Minibinder design review: Akkermansia gp36

The target is the Mu-like prophage protein gp36 from Akkermansia.

Target sequence: MWEPLTEDVLNQVLNAGELASVTRDRAQVQPDPIPGILAETAATIRSRIASGGRTKLQGGPDCIPGELMAEAGAIVRYRVLVRFALAMTEERVGEWKHANEVLRELSSGSYVIADDASGKTPSPHYSGRPPRWGMSRHGGVM

Starting binder sequence: DFRDILRDMLERLRNEDGEELRQYRDNVKRFLKIIKDDDDGDDDDTRESRYILRNWLRRLDRYLDDDDDDDDDDDDS

Structure prediction before any mutation:
Amino acid sequence: MWEPLTEDVLNQVLNAGELASVTRDRAQVQPDPIPGILAETAATIRSRIASGGRTKLQGGPDCIPGELMAEAGAIVRYRVLVRFALAMTEERVGEWKHANEVLRELSSGSYVIADDASGKTPSPHYSGRPPRWGMSRHGGVM
Amino acid sequence: DFRDILRDMLERLRNEDGEELRQYRDNVKRFLKIIKDDDDGDDDDTRESRYILRNWLRRLDRYLDDDDDDDDDDDDS
């Protein structure tokens, strides 16, 4: 199942003091860096999956496989700690390095995601209407 | 751009005492040590992180008046 990477991940990977610092500091900066960190992390993961050539991307641009959420969380945390100048630990760098190894395996095709284009795409999405240009002059006189 | 973020955060920190600024500098120094000691740092995320952290360090050093640009040293006049 593919799920959106949202700010809820911060609650899972940062402690209360870090969350308080991020909340305070992001209110003071323009633009808020958190949405960009989340979007870039999801885009990186989706790009690595696409590069591996084994799995079709699902959902919107913020969606990643749920089985990779721990790795996404480690990457988001790393990027947040960097940009907000918060304390880093060797353990957290190690988790980020592990997440990067998983991304390399995705890119190489060595990591196989459990679900591909299963029955999760039963119907078309937006743009479900035929494009108007495809029916120009066809549907009659306007 | 991260530079705008850094400027905005440092403006907030300008109103804090030097102990908070020193804590941020210590965080940045430790961060740089960990990622330098860890590896070759050839990946893009590591290079970007070093760039950001070095900019943090440069700006924090300037605010904390370490060696370089303390205008208070000009108060000899």
């Amino acid at each position: 199942m593919w799920e959106p990477l949202t700010e809820d991940v911060l609650n899972q990977v940062l402690n209360a003091g870090e969350l308080a610092s991020v909340t305070r500091d992001r209110a003071q900066v323009q633009p808020d860096p958190i949405p960009g960190i989340l979007a870039e992390t999801a885009a990186t993961i989706r790009s690595r999956i696409a590069s591996g050539g084994r799995t079709k991307l699902q959902g919107g641009p913020d969606c990643i496989p749920g089985e990779l959420m721990a790795e996404a969380g480690a990457i988001v945390r790393y990027r947040v700690l960097v940009r907000f100048a918060l304390a880093m630990t060797e353990e957290r760098v190690g988790e980020w390095k592990h997440a990067n190894e998983v991304l390399r395996e995705l890119s190489s095709g060595s990591y196989v995601i459990a679900d591909d284009a299963s029955g999760k795409t039963p119907s078309p999405h937006y743009s479900g209407r035929p494009p108007r240009w495809g029916m120009s002059r066809h549907g009659g006189v306007m | 751009d991260f530079r705008d973020i850094l400027r905005d955060m440092l403006e907030r920190l300008r109103n804090e005492d030097g102990e908070e600024l020193r804590q941020y500098r210590d965080n940045v120094k430790r961060f740089l040590k960990i990622i330098k000691d860890d590896d070759d740092g050839d990946d893009d995320d590591t290079r970007e992180s070093r760039y950001i952290l070095r900019n943090w360090l440069r700006r924090l050093d300037r605010y904390l008046d370490d060696d370089d640009d303390d205008d208070d040293d000009d108060d000899d006049s």

Every structure and every effect on binding reported here comes from computation, not from experiment.

1. Where binder Asn27 is changed to Ile, predicted affinity falls steeply. In the starting design, Asn27 sits on helix 2, hydrogen bonds to the backbone of target Ala85 and rests against Leu86 and Ala87 in the same target loop. With Ile, the model cannot place the binder reliably, so there are no new contacts to inspect. A hydrocarbon side chain cannot make that hydrogen bond, which probably accounts for part of the loss. The starting design remains the current lead.

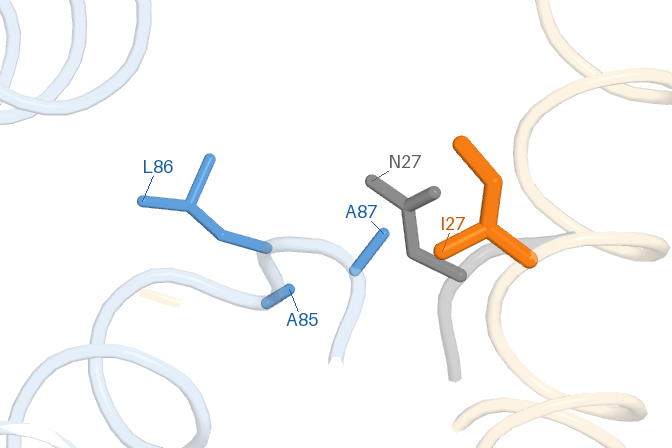
Asn27 to Ile beside target Ala85, Leu86 and Ala87, with the old side chain in gray, the new one in orange and target residues in blue. Only one of the repeated predictions is pictured each time, with dashes for its possible hydrogen bonds; the text counts only contacts that most of the models share.

2. Binder Trp56 to Val, computed against the current lead, is strongly negative for binding. On helix 3, Trp56 donates a hydrogen bond to the backbone of target Arg83 and lies against Ala85. Val has neither the ring NH nor the broad surface, and the variant yields no dependable model of the complex. Either missing feature could be responsible. Trp56 stays.

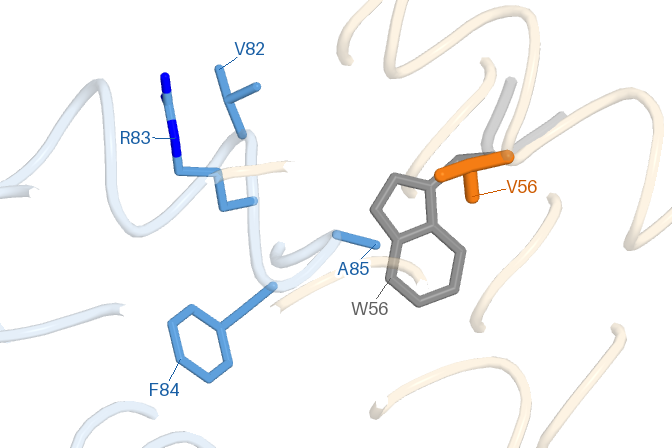
Trp56 to Val, overlaid on the earlier design's pose, with target Val82, Arg83, Phe84 and Ala85.

3. With binder Phe31 changed to Trp, the design is predicted to hold the target about as firmly as before. Phe31, on helix 2, fits against a hydrophobic patch formed by target Tyr78, Leu81, Val82 and Met88. Trp keeps these contacts and adds a hydrogen bond to the backbone of target Leu86. Meanwhile, binder Ile34 loses contact with target Thr89 and Glu90, which may cancel the gain. The replacement is not adopted in this step.

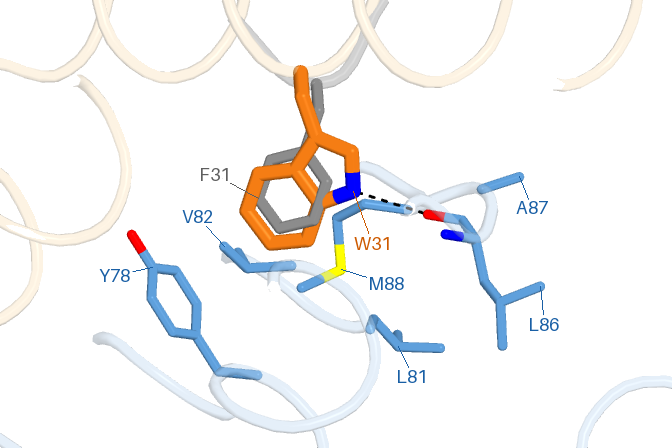
Phe31 to Trp among target Tyr78, Leu81, Val82, Leu86, Ala87 and Met88.

4. As for the variant with binder Leu53 changed to Val, it is expected to bind the target far worse. Leu53, on helix 3, touches only target Val82, and with Val the binder's position on the target becomes uncertain. One small contact does not readily explain so large a drop. Val is shorter and, being branched near the backbone, less suited to a helix, so it may also disturb the binder's own packing. Leu53 is retained.

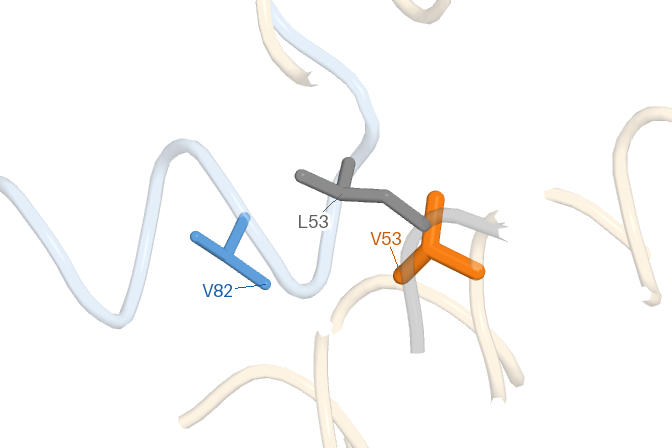
Leu53 to Val, overlaid on the earlier design's pose, next to target Val82.

5. Where binder Asp45 is changed to Glu, predicted affinity climbs. Asp45, on helix 3, forms a salt bridge with target Arg79 and both touches and hydrogen bonds to target Trp96. Glu gives up the hydrogen bond but keeps the salt bridge, and it lies against target Tyr78 and Arg79 as well as Trp96. Its extra methylene seems to add useful packing while preserving the charge pairing. Elsewhere, binder Ile5 gains contact with target Arg83, and binder Leu53 loses contact with target Val82. The Glu45 variant becomes the current lead.

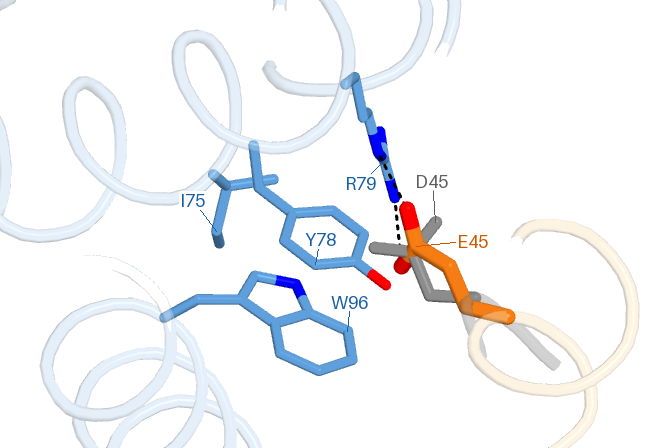
Asp45 to Glu with target Ile75, Tyr78, Arg79 and Trp96.

6. Computed against this lead, binder Met9 to Asn is negative for binding. Met9, on helix 1, lies against target Asp25 and Phe84, whereas Asn reaches only Asp25. A short polar amide is probably a poor substitute for a flexible, nonpolar chain beside an aromatic ring. Binder Trp56 picks up contact with target Phe84, but binder Asp8 loses its hydrogen bond to the backbone of target Gln30. Met9 stays.

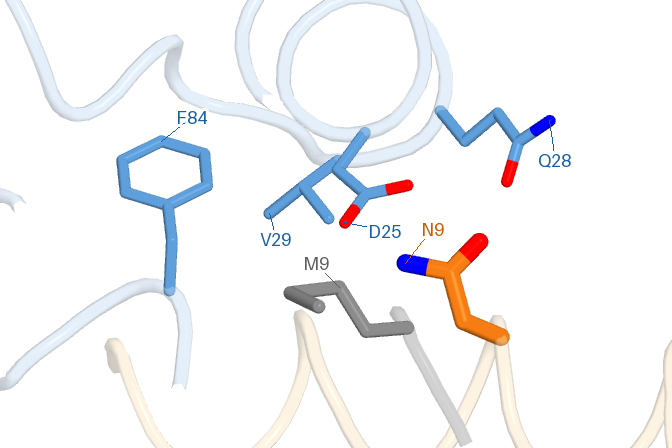
Met9 to Asn with target Asp25, Gln28, Val29 and Phe84.

7. With binder Glu20 changed to Tyr, the modelled design holds the target less firmly. Glu20, on helix 2, only grazes target Arg24 in the current lead, although the two form a salt bridge in the starting design. Tyr makes no lasting contact with the target and removes a negative charge near that arginine, a plausible reason for the decline. Contacts also shift elsewhere: binder Phe2 replaces Ile5 against target Arg83, binder Met9 moves from target Asp25 to Val29, and binder Asp8 loses its bond to target Gln30. Binder Leu53 regains target Val82, but the replacement is dropped.

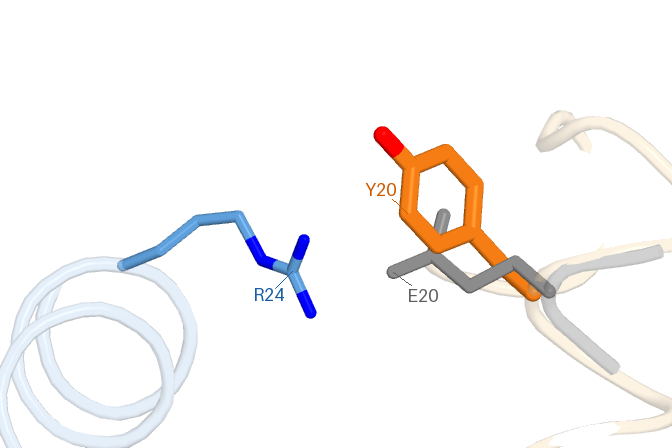
Glu20 to Tyr near target Arg24.

8. As for binder Glu48 to Arg, this variant is predicted to bind the target worse. Glu48, on helix 3, forms a salt bridge with target Arg83. The new Arg finds no stable partner on the target, and binder Ile52 also loses contact with Arg83. Reversing the charge likely turns attraction into repulsion and may unsettle the packing around the target arginine. The current lead keeps Glu48.

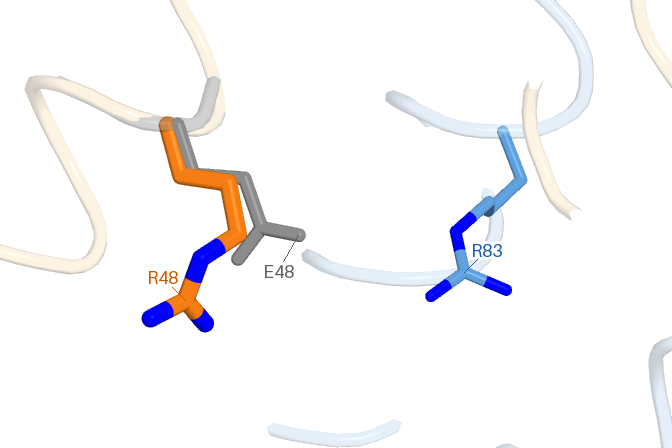
Glu48 to Arg near target Arg83.

9. Where binder Asn27 is changed to Trp, predicted affinity drops sharply. As in step 1, no trustworthy bound arrangement emerges to take the place of Asn's hydrogen bond to target Ala85 and its contacts with Leu86 and Ala87. Trp can donate a hydrogen bond, but from a large, rigid ring. Together, the two results suggest that this spot needs a donor of the right size and geometry. Asn27 stays.

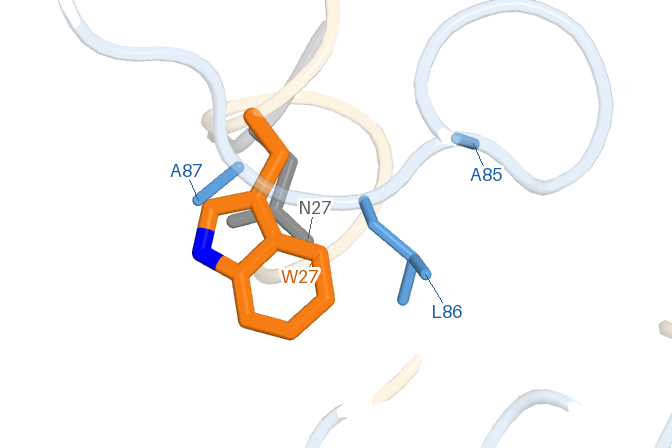
Asn27 to Trp, overlaid on the earlier design's pose, with target Ala85, Leu86 and Ala87.

10. Binder Phe31 to Trp, now computed against the lead carrying Glu45, is positive for binding. Trp again covers target Tyr78, Leu81, Val82 and Met88 and hydrogen bonds to the backbone of Leu86. This time binder Ile34 keeps its contacts, and binder Arg30 gains a hydrogen bond to the backbone of target Met88. Binder Leu53 returns to target Val82 as binder Ser49 leaves it. Only position 45 distinguishes this background from that of step 3, so the benefit appears to depend on context, perhaps through how the binder seats against the loop. The design with Trp31 and Glu45 becomes the current lead.

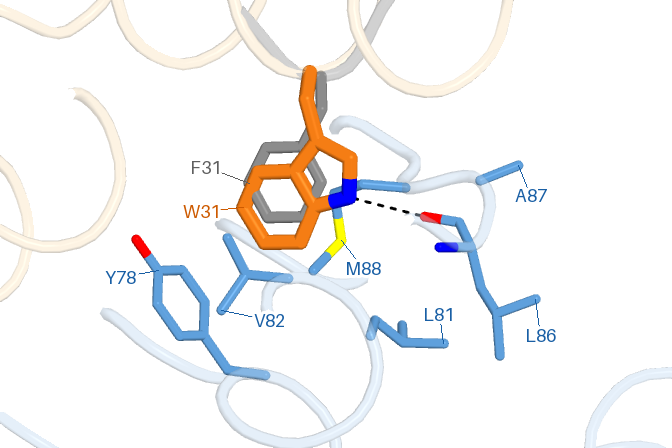
Phe31 to Trp with target Tyr78, Leu81, Val82, Leu86, Ala87 and Met88.

11. With binder Glu20 changed to Asp, the design is expected to hold the target far less firmly. In this lead, Glu20 forms a salt bridge with target Arg24. Asp has the same charge but is one carbon shorter, and it makes no persistent contact with the target. Binder Arg7 also loses a hydrogen bond to the backbone of target Gln30. Taken with step 7, this suggests that position 20 needs both negative charge and reach. Glu20 is retained.

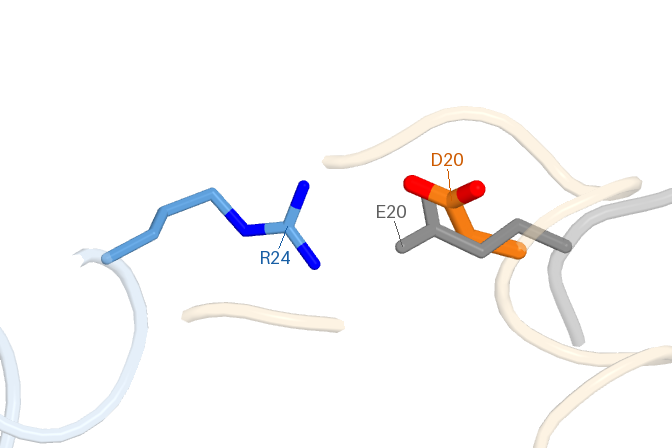
Glu20 to Asp near target Arg24.

12. As for binder Asp72 to Tyr, the variant is predicted to bind the target about the same. Position 72 lies in the acidic far end of helix 3, where neither side chain engages the target. That separation probably explains why so large a chemical change matters so little. The current lead is unchanged.

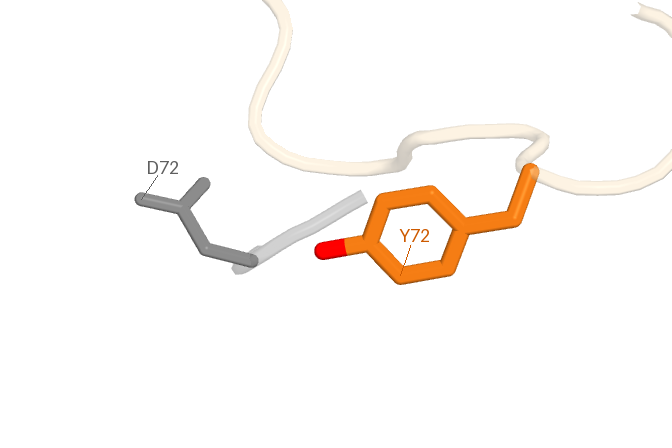
Asp72 to Tyr, with the old binder overlaid on the new pose and no target residue near enough to draw.

13. Where binder Asp4 is changed to Ala, predicted affinity is essentially preserved. Asp4, on helix 1, only brushes target Val29, Gln30 and Pro31, and Ala does the same. The carboxylate appears to contribute little at this edge of the interface. With no gain from removing it, Asp4 stays.

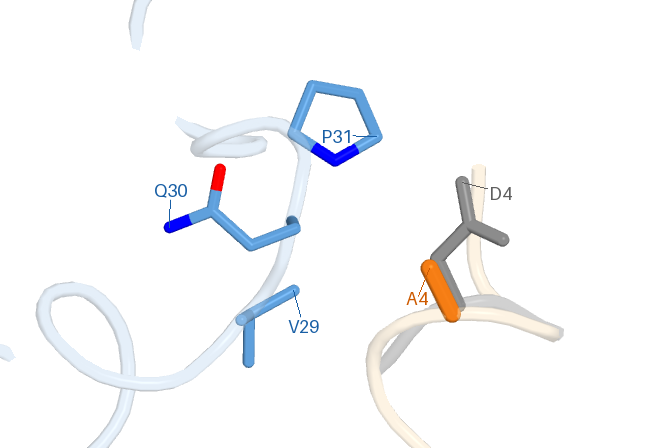
Asp4 to Ala beside target Val29, Gln30 and Pro31.

14. Binder Asn27 to Ile, computed against the lead carrying Trp31 and Glu45, is strongly negative for binding. Asn27 still bonds to the backbone of target Ala85 and touches Leu86 and Ala87, while the Ile variant again cannot be placed with confidence. The added bonds from binder Arg30 and Trp31 to the same loop apparently do not make up for losing Asn. The replacement is discarded.

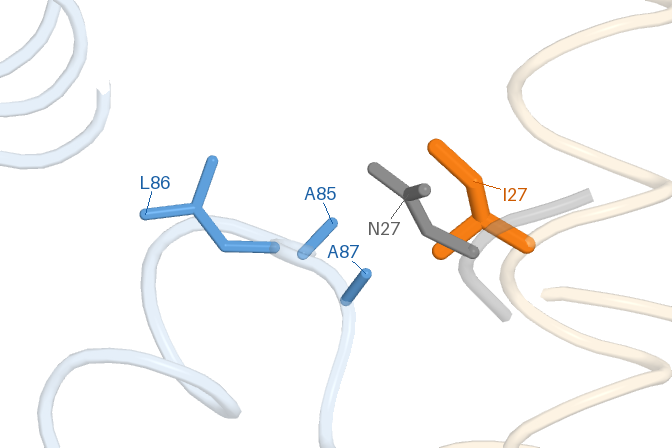
Asn27 to Ile with target Ala85, Leu86 and Ala87.

15. With binder Trp56 changed to Phe, the modelled design holds the target much less firmly. Phe keeps the contact with target Ala85 but cannot hydrogen bond to the backbone of Arg83. Helix 1 contacts also rearrange: binder Asp8 and Met9 engage target Arg83 and binder Arg12 meets target Val29, while binder Ile5 leaves target Val29 and Pro33 and binder Arg7 loses its bond to target Gln30. Since Val and Phe both lack the ring NH, that donor is probably important, though the size of Trp may matter too. Trp56 stays.

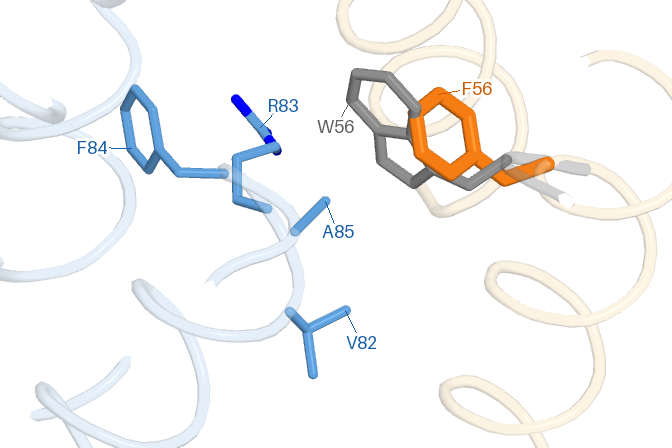
Trp56 to Phe with target Val82, Arg83, Phe84 and Ala85.

16. As for binder Arg12 to Ser, this variant is expected to bind the target far worse. Arg12, on helix 1, forms a salt bridge with target Asp25 and lies against target Arg24 despite their like charges. Ser instead touches and hydrogen bonds to target Gln28. Binder Arg7 and Arg30 lose their bonds to the target backbone, and binder Ile5 leaves target Arg83, while binder Met9 and Ser49 gain contacts with target Val29 and Val82, respectively. The salt bridge seems to be worth more than any relief from repulsion, and Arg12 is kept.

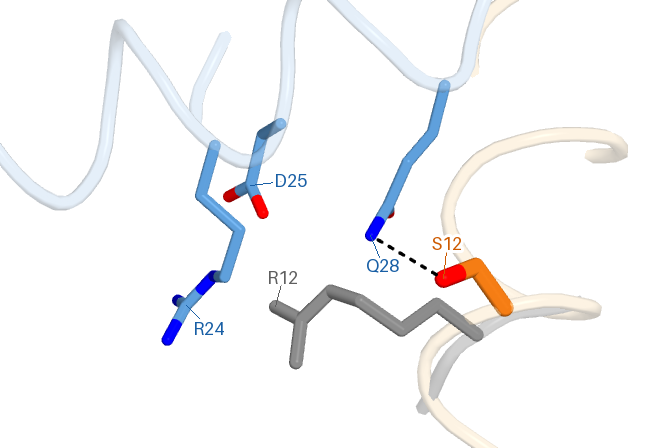
Arg12 to Ser with target Arg24, Asp25 and Gln28.

The best design overall is the lead from step 10, carrying Asp45 to Glu and Phe31 to Trp. It is predicted to bind far better than the starting design, and its interface is modelled with confidence.

Final binder sequence: DFRDILRDMLERLRNEDGEELRQYRDNVKRWLKIIKDDDDGDDDETRESRYILRNWLRRLDRYLDDDDDDDDDDDDS

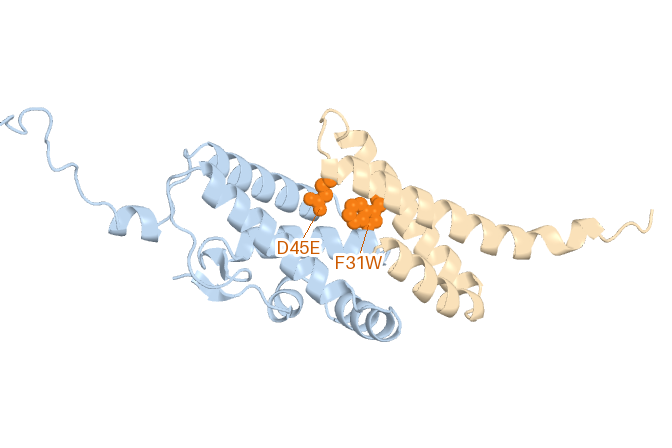
The whole final complex, with the target in pale blue, the binder in pale orange and the side chains that differ from the start as orange spheres.

The predictions favor a binder that hydrogen bonds to the target backbone from Arg83 to Met88 while covering the hydrophobic patch beside it. That means a compact amide at binder position 27 and Trp at 56, plus Trp at 31 when Glu45 is present. They also favor nonpolar side chains with enough length, namely binder Met9 against target Phe84 and binder Leu53 by target Val82. Binder Ile5, Ile34 and Ile52 add further packing, though none is tested directly.

Around this center, the predictions favor long, complementary charges: binder Glu20, Glu45 and Glu48 facing target Arg24, Arg79 and Arg83, respectively, and binder Arg12 facing target Asp25. They argue against shortening or reversing these charged side chains, putting large hydrophobic residues at position 27, or removing the hydrogen bond donor at 56. Binder positions 4 and 72 tolerate the replacements tried but show no predicted gain.